# Side-chain swaps in a nanobody against a DUF302 protein

Target, a DUF302 domain-containing protein from Alphaproteobacteria (possibly a single domain of it): MKSGGMVIIKSDATYNDTVFRLNEALEMHEIVPMAWIDHAELARAAGLSLRPLLLVVFGNPSVGTPLMRTRPALGIDLPLKLLVWEAEDSVWIGYNEMAWLAARHRLPNDRPELAAMRNAIQSVASQTAGERVRQ

Starting nanobody (VHH): QVQLVESGGGLVQPGGSLRLSCAASGSTVDFPMMGWYRQAPGEQRESVASMFGNTITYYADSVKGRFTISRDNAKNTVALQMNSLKPEDTAVYYCHARSTSRGKLYKYWGQGTQVTVSS

Structure prediction before any mutation:
């Protein structure tokens, strides 16, 4: 859980397999990956070390644009993003809660675009993490 | 505008090796993902190996430990080293790449190269 407006879930796979699942999940949902930021590779290029840490930025302009039209500052938090990282012996997936983003930008709770984004990122994150991790 | 050209297929005995290569032409765009898929007669096309960026690799379970994917971004090439080949690896192998431009996803496929593993 750990708050700060993020959902954090555990993957049941290795880091590399988790990244593959993420790519397949985005394709299955016809979601366009807009940026692929490998923080560990960027660190290495700068002569530093960092454990695996990948940010994928993705979205659908048809969904995000109506919201940003009424709240341009929301553009600092869109497109949506999902983070995959390795820590200790586990692989994690994190993304911003849509309720947190909506409250931050004072968006009406009943916007269908919010529900669409929530459903999309929850589905992508769940598929990326795999089946039930544990109950 | 972008074309993918495979090479390196052929006929090989079980236990042998082949190296497939794929070059992307007509592009200055990075490919966040490049990889190899295969399709045997009567089967659906399946992912064999993928490379995300320069360091993140995926392999299908059936090829782990036998196949190695690599790429050279300076030449926009991706290669698949196939060792310990089995008759079950017989298929047409397709180079695949994905890029994003102006908020759209573009998918590219090569024409395919036949790999036949037969005694």
């Amino acid at each position: 859980m750990k708050s700060g407006g993020m959902v954090i879930i555990k993957s049941d796979a290795t880091y590399n397999d988790t990244v593959f699942r993420l790519n397949e999940a985005l394709e299955m949902h016809e979601i366009v990956p807009m940026a692929w930021i490998d923080h560990a590779e960027l660190a290495r290029a700068a002569g530093l070390s960092l454990r695996p840490l990948l940010l994928v930025v993705f979205g659908n302009p048809s969904v995000g644009t109506p919201l940003m039209r009424t709240r341009p500052a929301l553009g600092i938090d869109l497109p949506l993003k999902l983070l995959v990282w390795e820590a200790e012996d586990s692989v994690w997936i994190g993304y911003n809660e849509m309720a947190w983003l909506a409250a931050r930008h004072r968006l009406p709770n009943d916007r269908p675009e919010l529900a669409a984004m929530r459903n999309a990122i929850q589905s992508v994150a769940s598929q990326t993490a795999g089946e039930r991790v544990r109950q | 505008q972008v074309q993918l050209v495979e090479s390196g297929g052929g006929l090989v005995q079980p236990g042998g090796s082949l190296r497939l290569s794929c070059a992307a032409s007509g592009s200055t765009v990075d490919f966040p993902m490049m990889g190899w898929y295969r399709q045997a007669p009567g089967e659906q096309r399946e992912s064999v190996a993928s490379m995300f960026g320069n360091t993140i690799t995926y392999y299908a379970d059936s090829v782990k430990g036998r196949f190695t994917i690599s790429r050279d971004n300076a030449k926009n090439t991706v290669a698949l080293q196939m060792n310990s080949l089995k008759p079950e690896d017989t298929a047409v192998y397709y180079c695949h790449a994905r890029s994003t431009s102006r908020g759209k996803l573009y998918k590219y496929w090569g024409q395919g190269t036949q790999v036949t593993v037969s005694s």

The site on the target combines a helical face, including Y15, N16, D17, V19, F20, N23 and E27, with strand residues such as V32, P33, W36, D38 and L54. Numbering runs sequentially along each chain, not by an antibody scheme. All structures and effects described here are computed predictions, not measurements. Each trial modifies the current lead, initially the starting nanobody, and is compared with it.

## K107->Y

Binder K107, in CDR3, lies against target E27 and forms a salt bridge with it. As a result of K107->Y, predicted affinity falls, and the swap is dropped. The variant cannot be placed reliably on the target. Losing a positive charge beside the glutamate may contribute, as may the bulk of the ring.

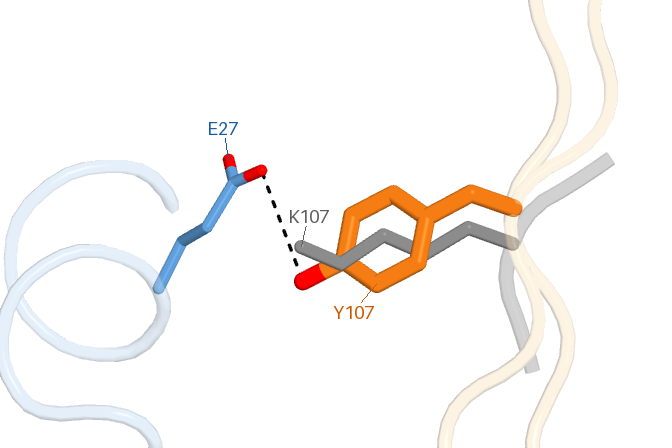
K107->Y beside target E27, with the old side chain in gray, the new one in orange and target residues in blue. Dashes in these pictures mark polar contacts in a single prediction; the text counts only contacts that most of the models share.

## G103->R

Binder G103, in CDR3, only grazes target V32. With G103->R, computed affinity is diminished, so glycine stays. No dependable binding geometry emerges. Arginine may crowd the loop or restrict a backbone shape that glycine allows.

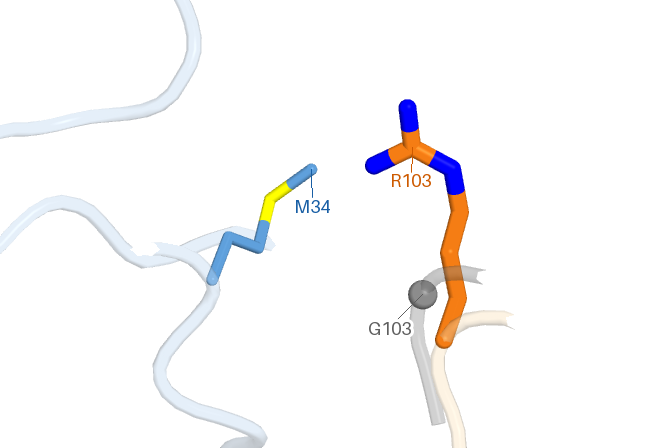
G103->R with target M34.

## T57->I

Binder T57, in CDR2, hydrogen-bonds to target N16 through its backbone. The change to isoleucine leaves the modelled hold neither tighter nor looser, and the lead is unchanged. The bond persists, as suits a main-chain contact, and binder Y37 gains a hydrogen bond to target E24. The threonine hydroxyl appears dispensable.

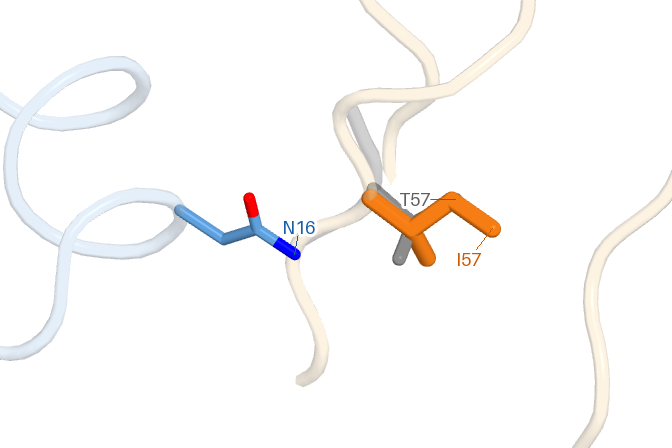
T57->I with target N16.

## K104->Q

Binder K104, in CDR3, makes only marginal contact with target V32. Predicted binding under K104->Q is preserved, and the swap is not adopted. Glutamine is just as peripheral, suggesting that the charge here contributes little.

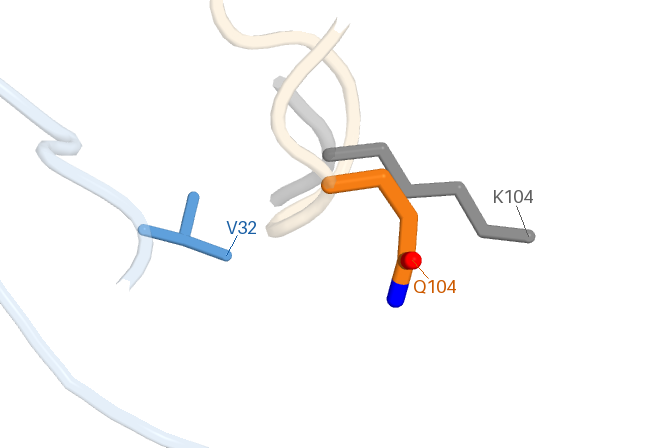
K104->Q with target V32.

## I56->N

Binder I56, in CDR2, nestles against target Y15, N16 and V19. The I56->N variant is predicted to bind less strongly and is set aside. Its position on the target is uncertain. A polar amide is probably a poor substitute for branched hydrocarbon on this largely nonpolar patch.

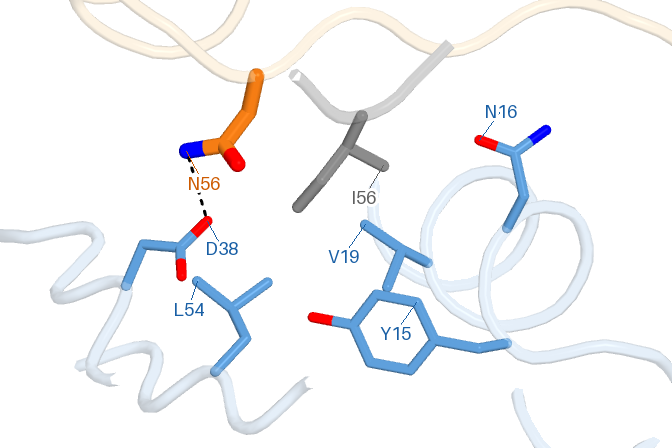
I56->N with target Y15, N16, V19, D38 and L54.

## Y58->V

Binder Y58, in CDR2, rests against target F20. If Y58->V is made, the binder is expected to bind far worse, so tyrosine remains. The prediction yields no trustworthy complex. Valine is hydrophobic but probably too short to replace a broad ring against the phenylalanine.

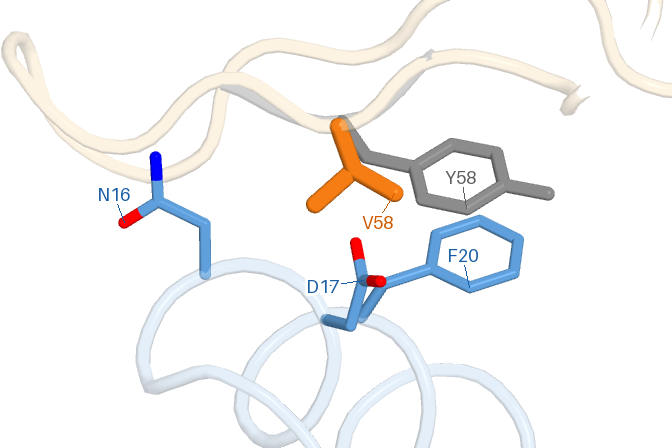
Y58->V, overlaid on the earlier design's pose, with target N16, D17 and F20.

## P32->Y

Binder P32, in CDR1, has no consistent contact with the target. As a result of P32->Y, predicted affinity rises, and this variant becomes the current lead. Y32 packs against target P33 and W36. Binder T100 also settles against target P33, while binder R98 loses its salt bridge to target E24. The ring plausibly helps by covering nonpolar strand surface that proline cannot reach.

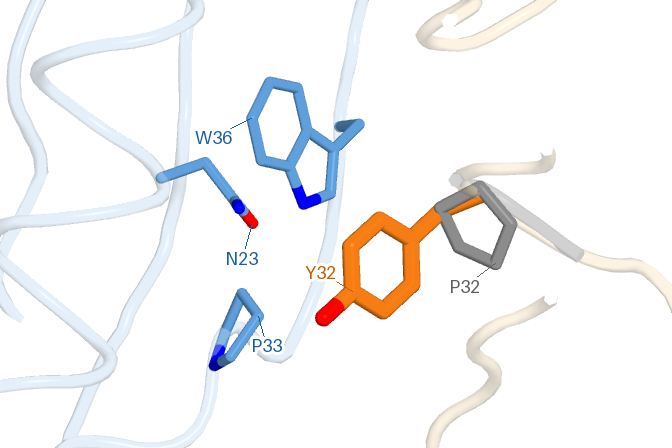
P32->Y with target N23, P33 and W36.

## Y32->L

Binder Y32 now spans target P33 and W36. With Y32->L, computed affinity is diminished, and tyrosine is kept. Leucine reaches target P33 but not W36. Binder T100 loses its hydrogen bond to the target P33 backbone and binder L105 leaves target V32, although the bridge from binder R98 to target E24 returns. Taken with the proline result, this suggests that the position needs an aromatic ring's reach as well as hydrophobicity.

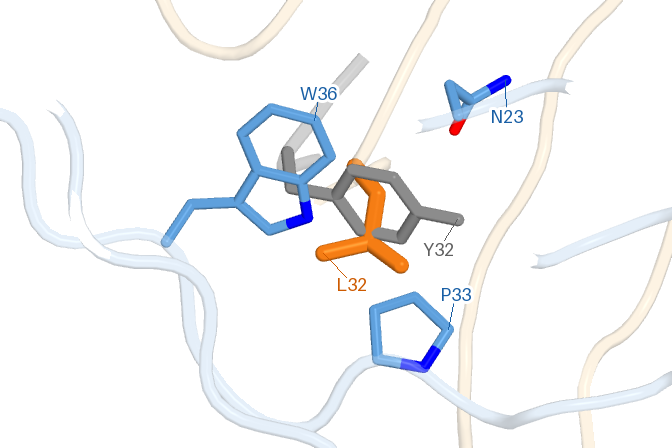
Y32->L with target N23, P33 and W36.

## R98->Q

Binder R98, in CDR3, forms a salt bridge with target E27. The change to glutamine tightens the modelled hold and is carried forward. Q98 hydrogen-bonds to target N23 and E27, while binder K107 loses its salt bridge to that glutamate. A shorter, neutral amide may fit this polar spot better, even at the cost of charge pairs.

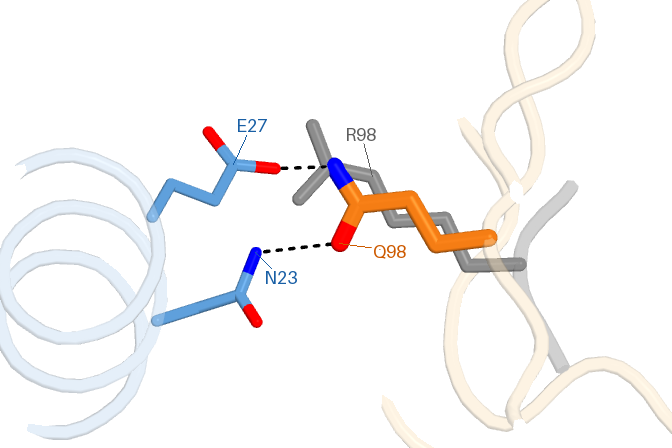
R98->Q with target N23 and E27.

## S50->L

Binder S50, in CDR2, just brushes target F20. Predicted binding under S50->L is essentially preserved, and serine stays. Leucine packs against target F20, and binder K107 regains its bridge to target E27. However, binder S47, Y58 and Q98 lose contacts with target F20, D17 and N23, respectively. The gains and losses may cancel.

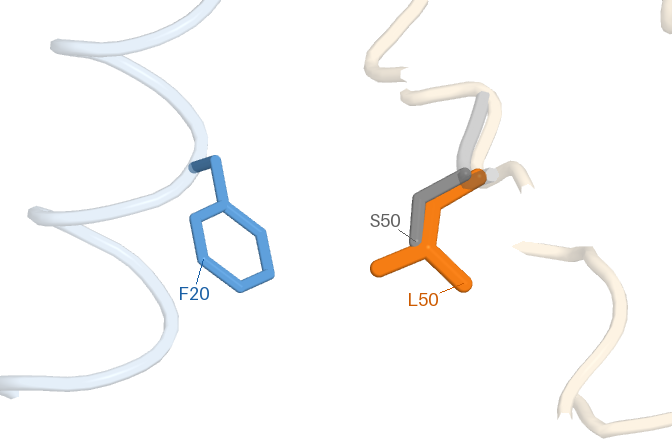
S50->L with target F20.

## I56->E

In the current lead, binder I56 touches target L54 as well as Y15, N16 and V19. The I56->E variant is predicted to bind much less strongly and is discarded. No reliable docking arrangement is found. A carboxylate would be costly to bury on this patch and might also be repelled by target D38.

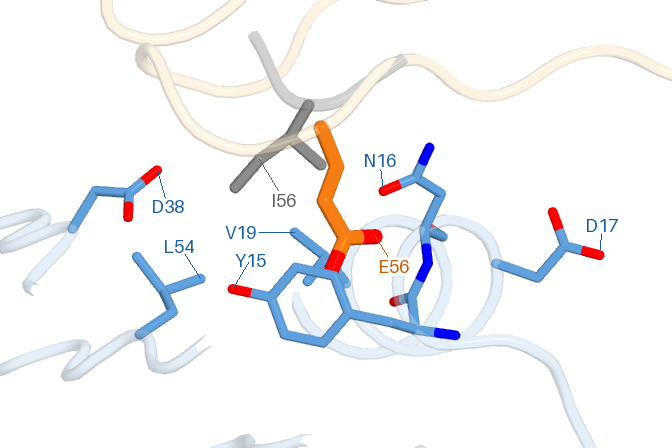
I56->E, overlaid on the earlier design's pose, with target Y15, N16, D17, V19, D38 and L54.

## I56->T

This trial puts threonine against the same target patch of Y15, N16, V19 and L54. With I56->T, the binder is expected to bind about equally well, and isoleucine is retained. T56 keeps these contacts except for target L54. Binder N54 and T55 gain hydrogen bonds to target E41, while binder Y58 loses contact with target D17. Threonine shares isoleucine's branching next to the backbone and has a methyl group, which may explain why it is tolerated where asparagine is not.

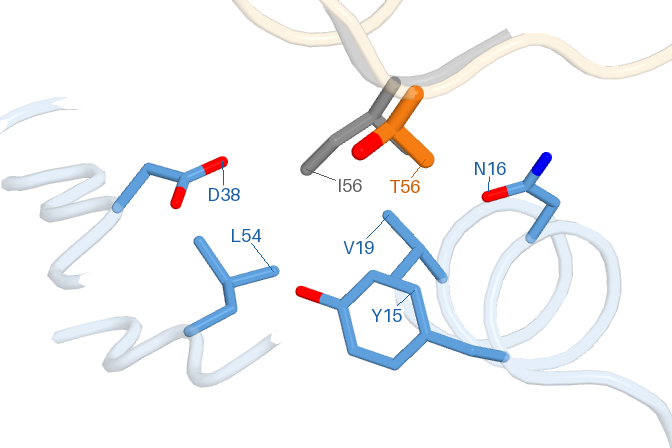
I56->T with target Y15, N16, V19, D38 and L54.

## I56->R

Arginine now replaces binder I56 in its seat among target Y15, N16, V19 and L54. As a result of I56->R, predicted affinity drops sharply, and the lead stands. R56 forms a salt bridge with target D38, and binder K107 regains one with target E27, but of the original packing only target Y15 remains. The charge pairs apparently cannot make up for a compact, close fit.

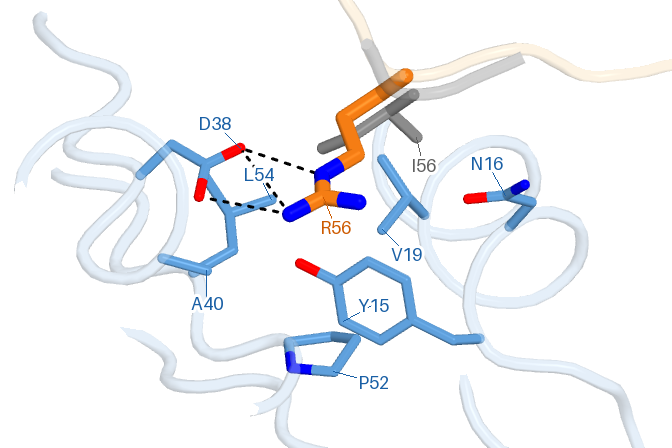
I56->R with target Y15, N16, V19, D38, A40, P52 and L54.

## Y58->W

In the current lead, binder Y58 lies against target D17 and F20. With Y58->W, computed affinity holds roughly level, and the swap is not taken up. Tryptophan keeps both contacts and adds a hydrogen bond to target D17, while binder K107 again pairs with target E27. Set beside the valine result, this suggests that a large aromatic face is what matters.

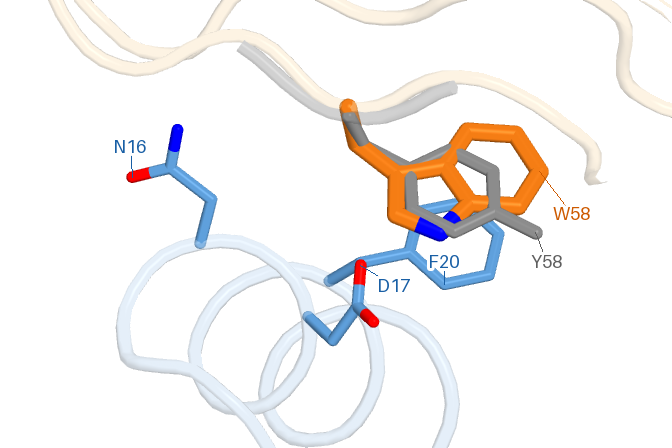
Y58->W with target N16, D17 and F20.

## S50->G and G103->R

Binder S50 (CDR2) and G103 (CDR3) lightly touch target F20 and V32, respectively. Changing them together loosens the modelled hold, and neither swap is kept. G50 stays marginal, while R103 packs against target P61. Binder F52 gains contact with target L54, and binder K107 bridges to target E27. However, binder S47 leaves target F20, and binder Y58 and K64 lose their contacts with target D17. G103->R is also unfavorable alone on the starting design, but this trial cannot apportion the loss.

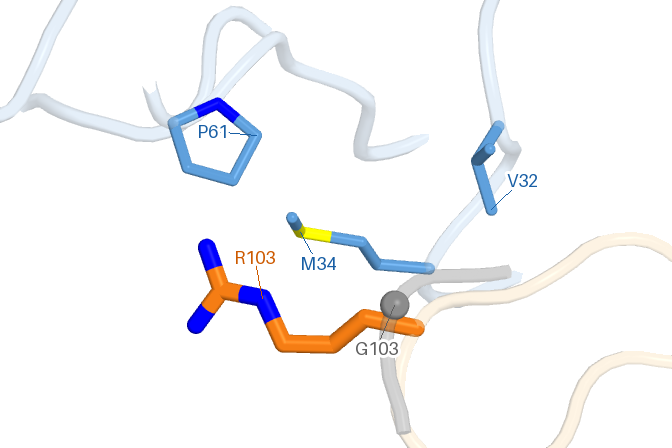
G103->R with target V32, M34 and P61.

## M33->I and T57->I

Binder M33, in CDR1, has no stable target contact, and binder T57 makes its backbone hydrogen bond to target N16. Predicted binding under the paired swaps is improved, and both enter the lead. I33 packs against target W36, and I57 keeps the backbone bond. Binder L105 gains contact with target P33 and binder K107 bridges to target E27, while binder Y32 leaves target P33 and binder Q98 loses its bond to target E27. T57->I alone is neutral on the starting design, which points toward the new tryptophan packing, but M33->I is never tested separately.

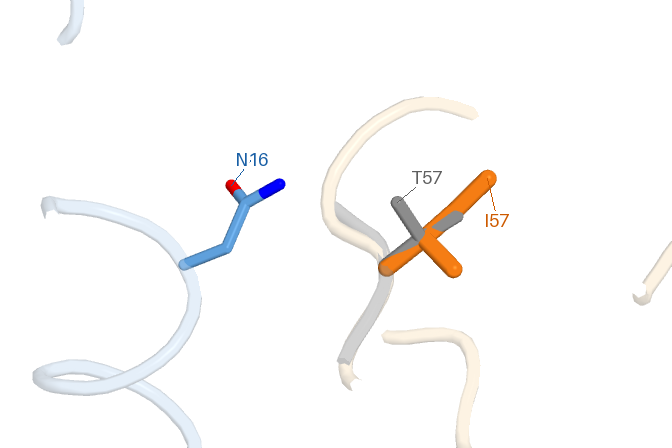
T57->I with target N16.

## The final design

The best design carries P32->Y, M33->I, T57->I and R98->Q: QVQLVESGGGLVQPGGSLRLSCAASGSTVDFYIMGWYRQAPGEQRESVASMFGNTIIYYADSVKGRFTISRDNAKNTVALQMNSLKPEDTAVYYCHAQSTSRGKLYKYWGQGTQVTVSS

It is predicted to bind far better than the starting nanobody, and its interface is modelled with confidence.

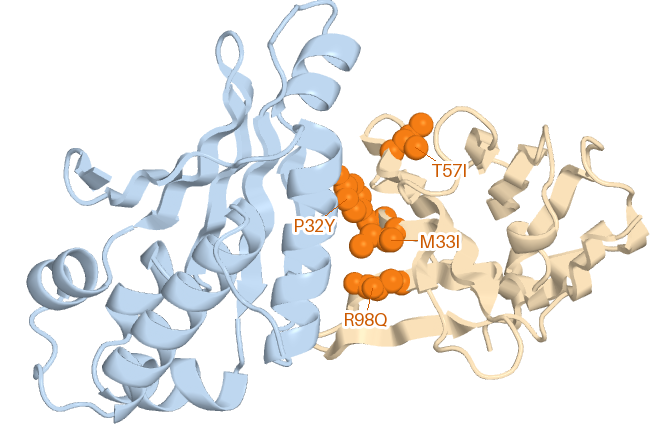
The final complex, with the target in pale blue, the binder in pale orange and side chains that differ from the start as orange spheres.

## What this target wants from a binder

The predictions favor nonpolar coverage of target W36 and F20. Binder F52 spans both, Y32 and I33 add packing on the tryptophan, and S47 and Y58 lie against the phenylalanine. Position 32 does best with tyrosine, and position 58 with tyrosine or tryptophan. Position 56 suits a compact, branched, uncharged side chain, isoleucine or threonine, against target Y15, N16 and V19. Position 57 contributes through its backbone.

Around this core, the predictions favor glutamine over arginine at binder position 98, near target N23, and lysine over tyrosine at 107, beside target E27. Binder K64 pairs with target D17, T100 bonds to the target P33 backbone, and L105 covers target V32 and P33, although these positions are not varied.

The swaps to avoid, by these predictions, are asparagine or either charge at binder position 56, smaller aliphatic side chains in place of the rings at 32 and 58, and arginine at 103. An added salt bridge is unlikely to pay if it costs close packing.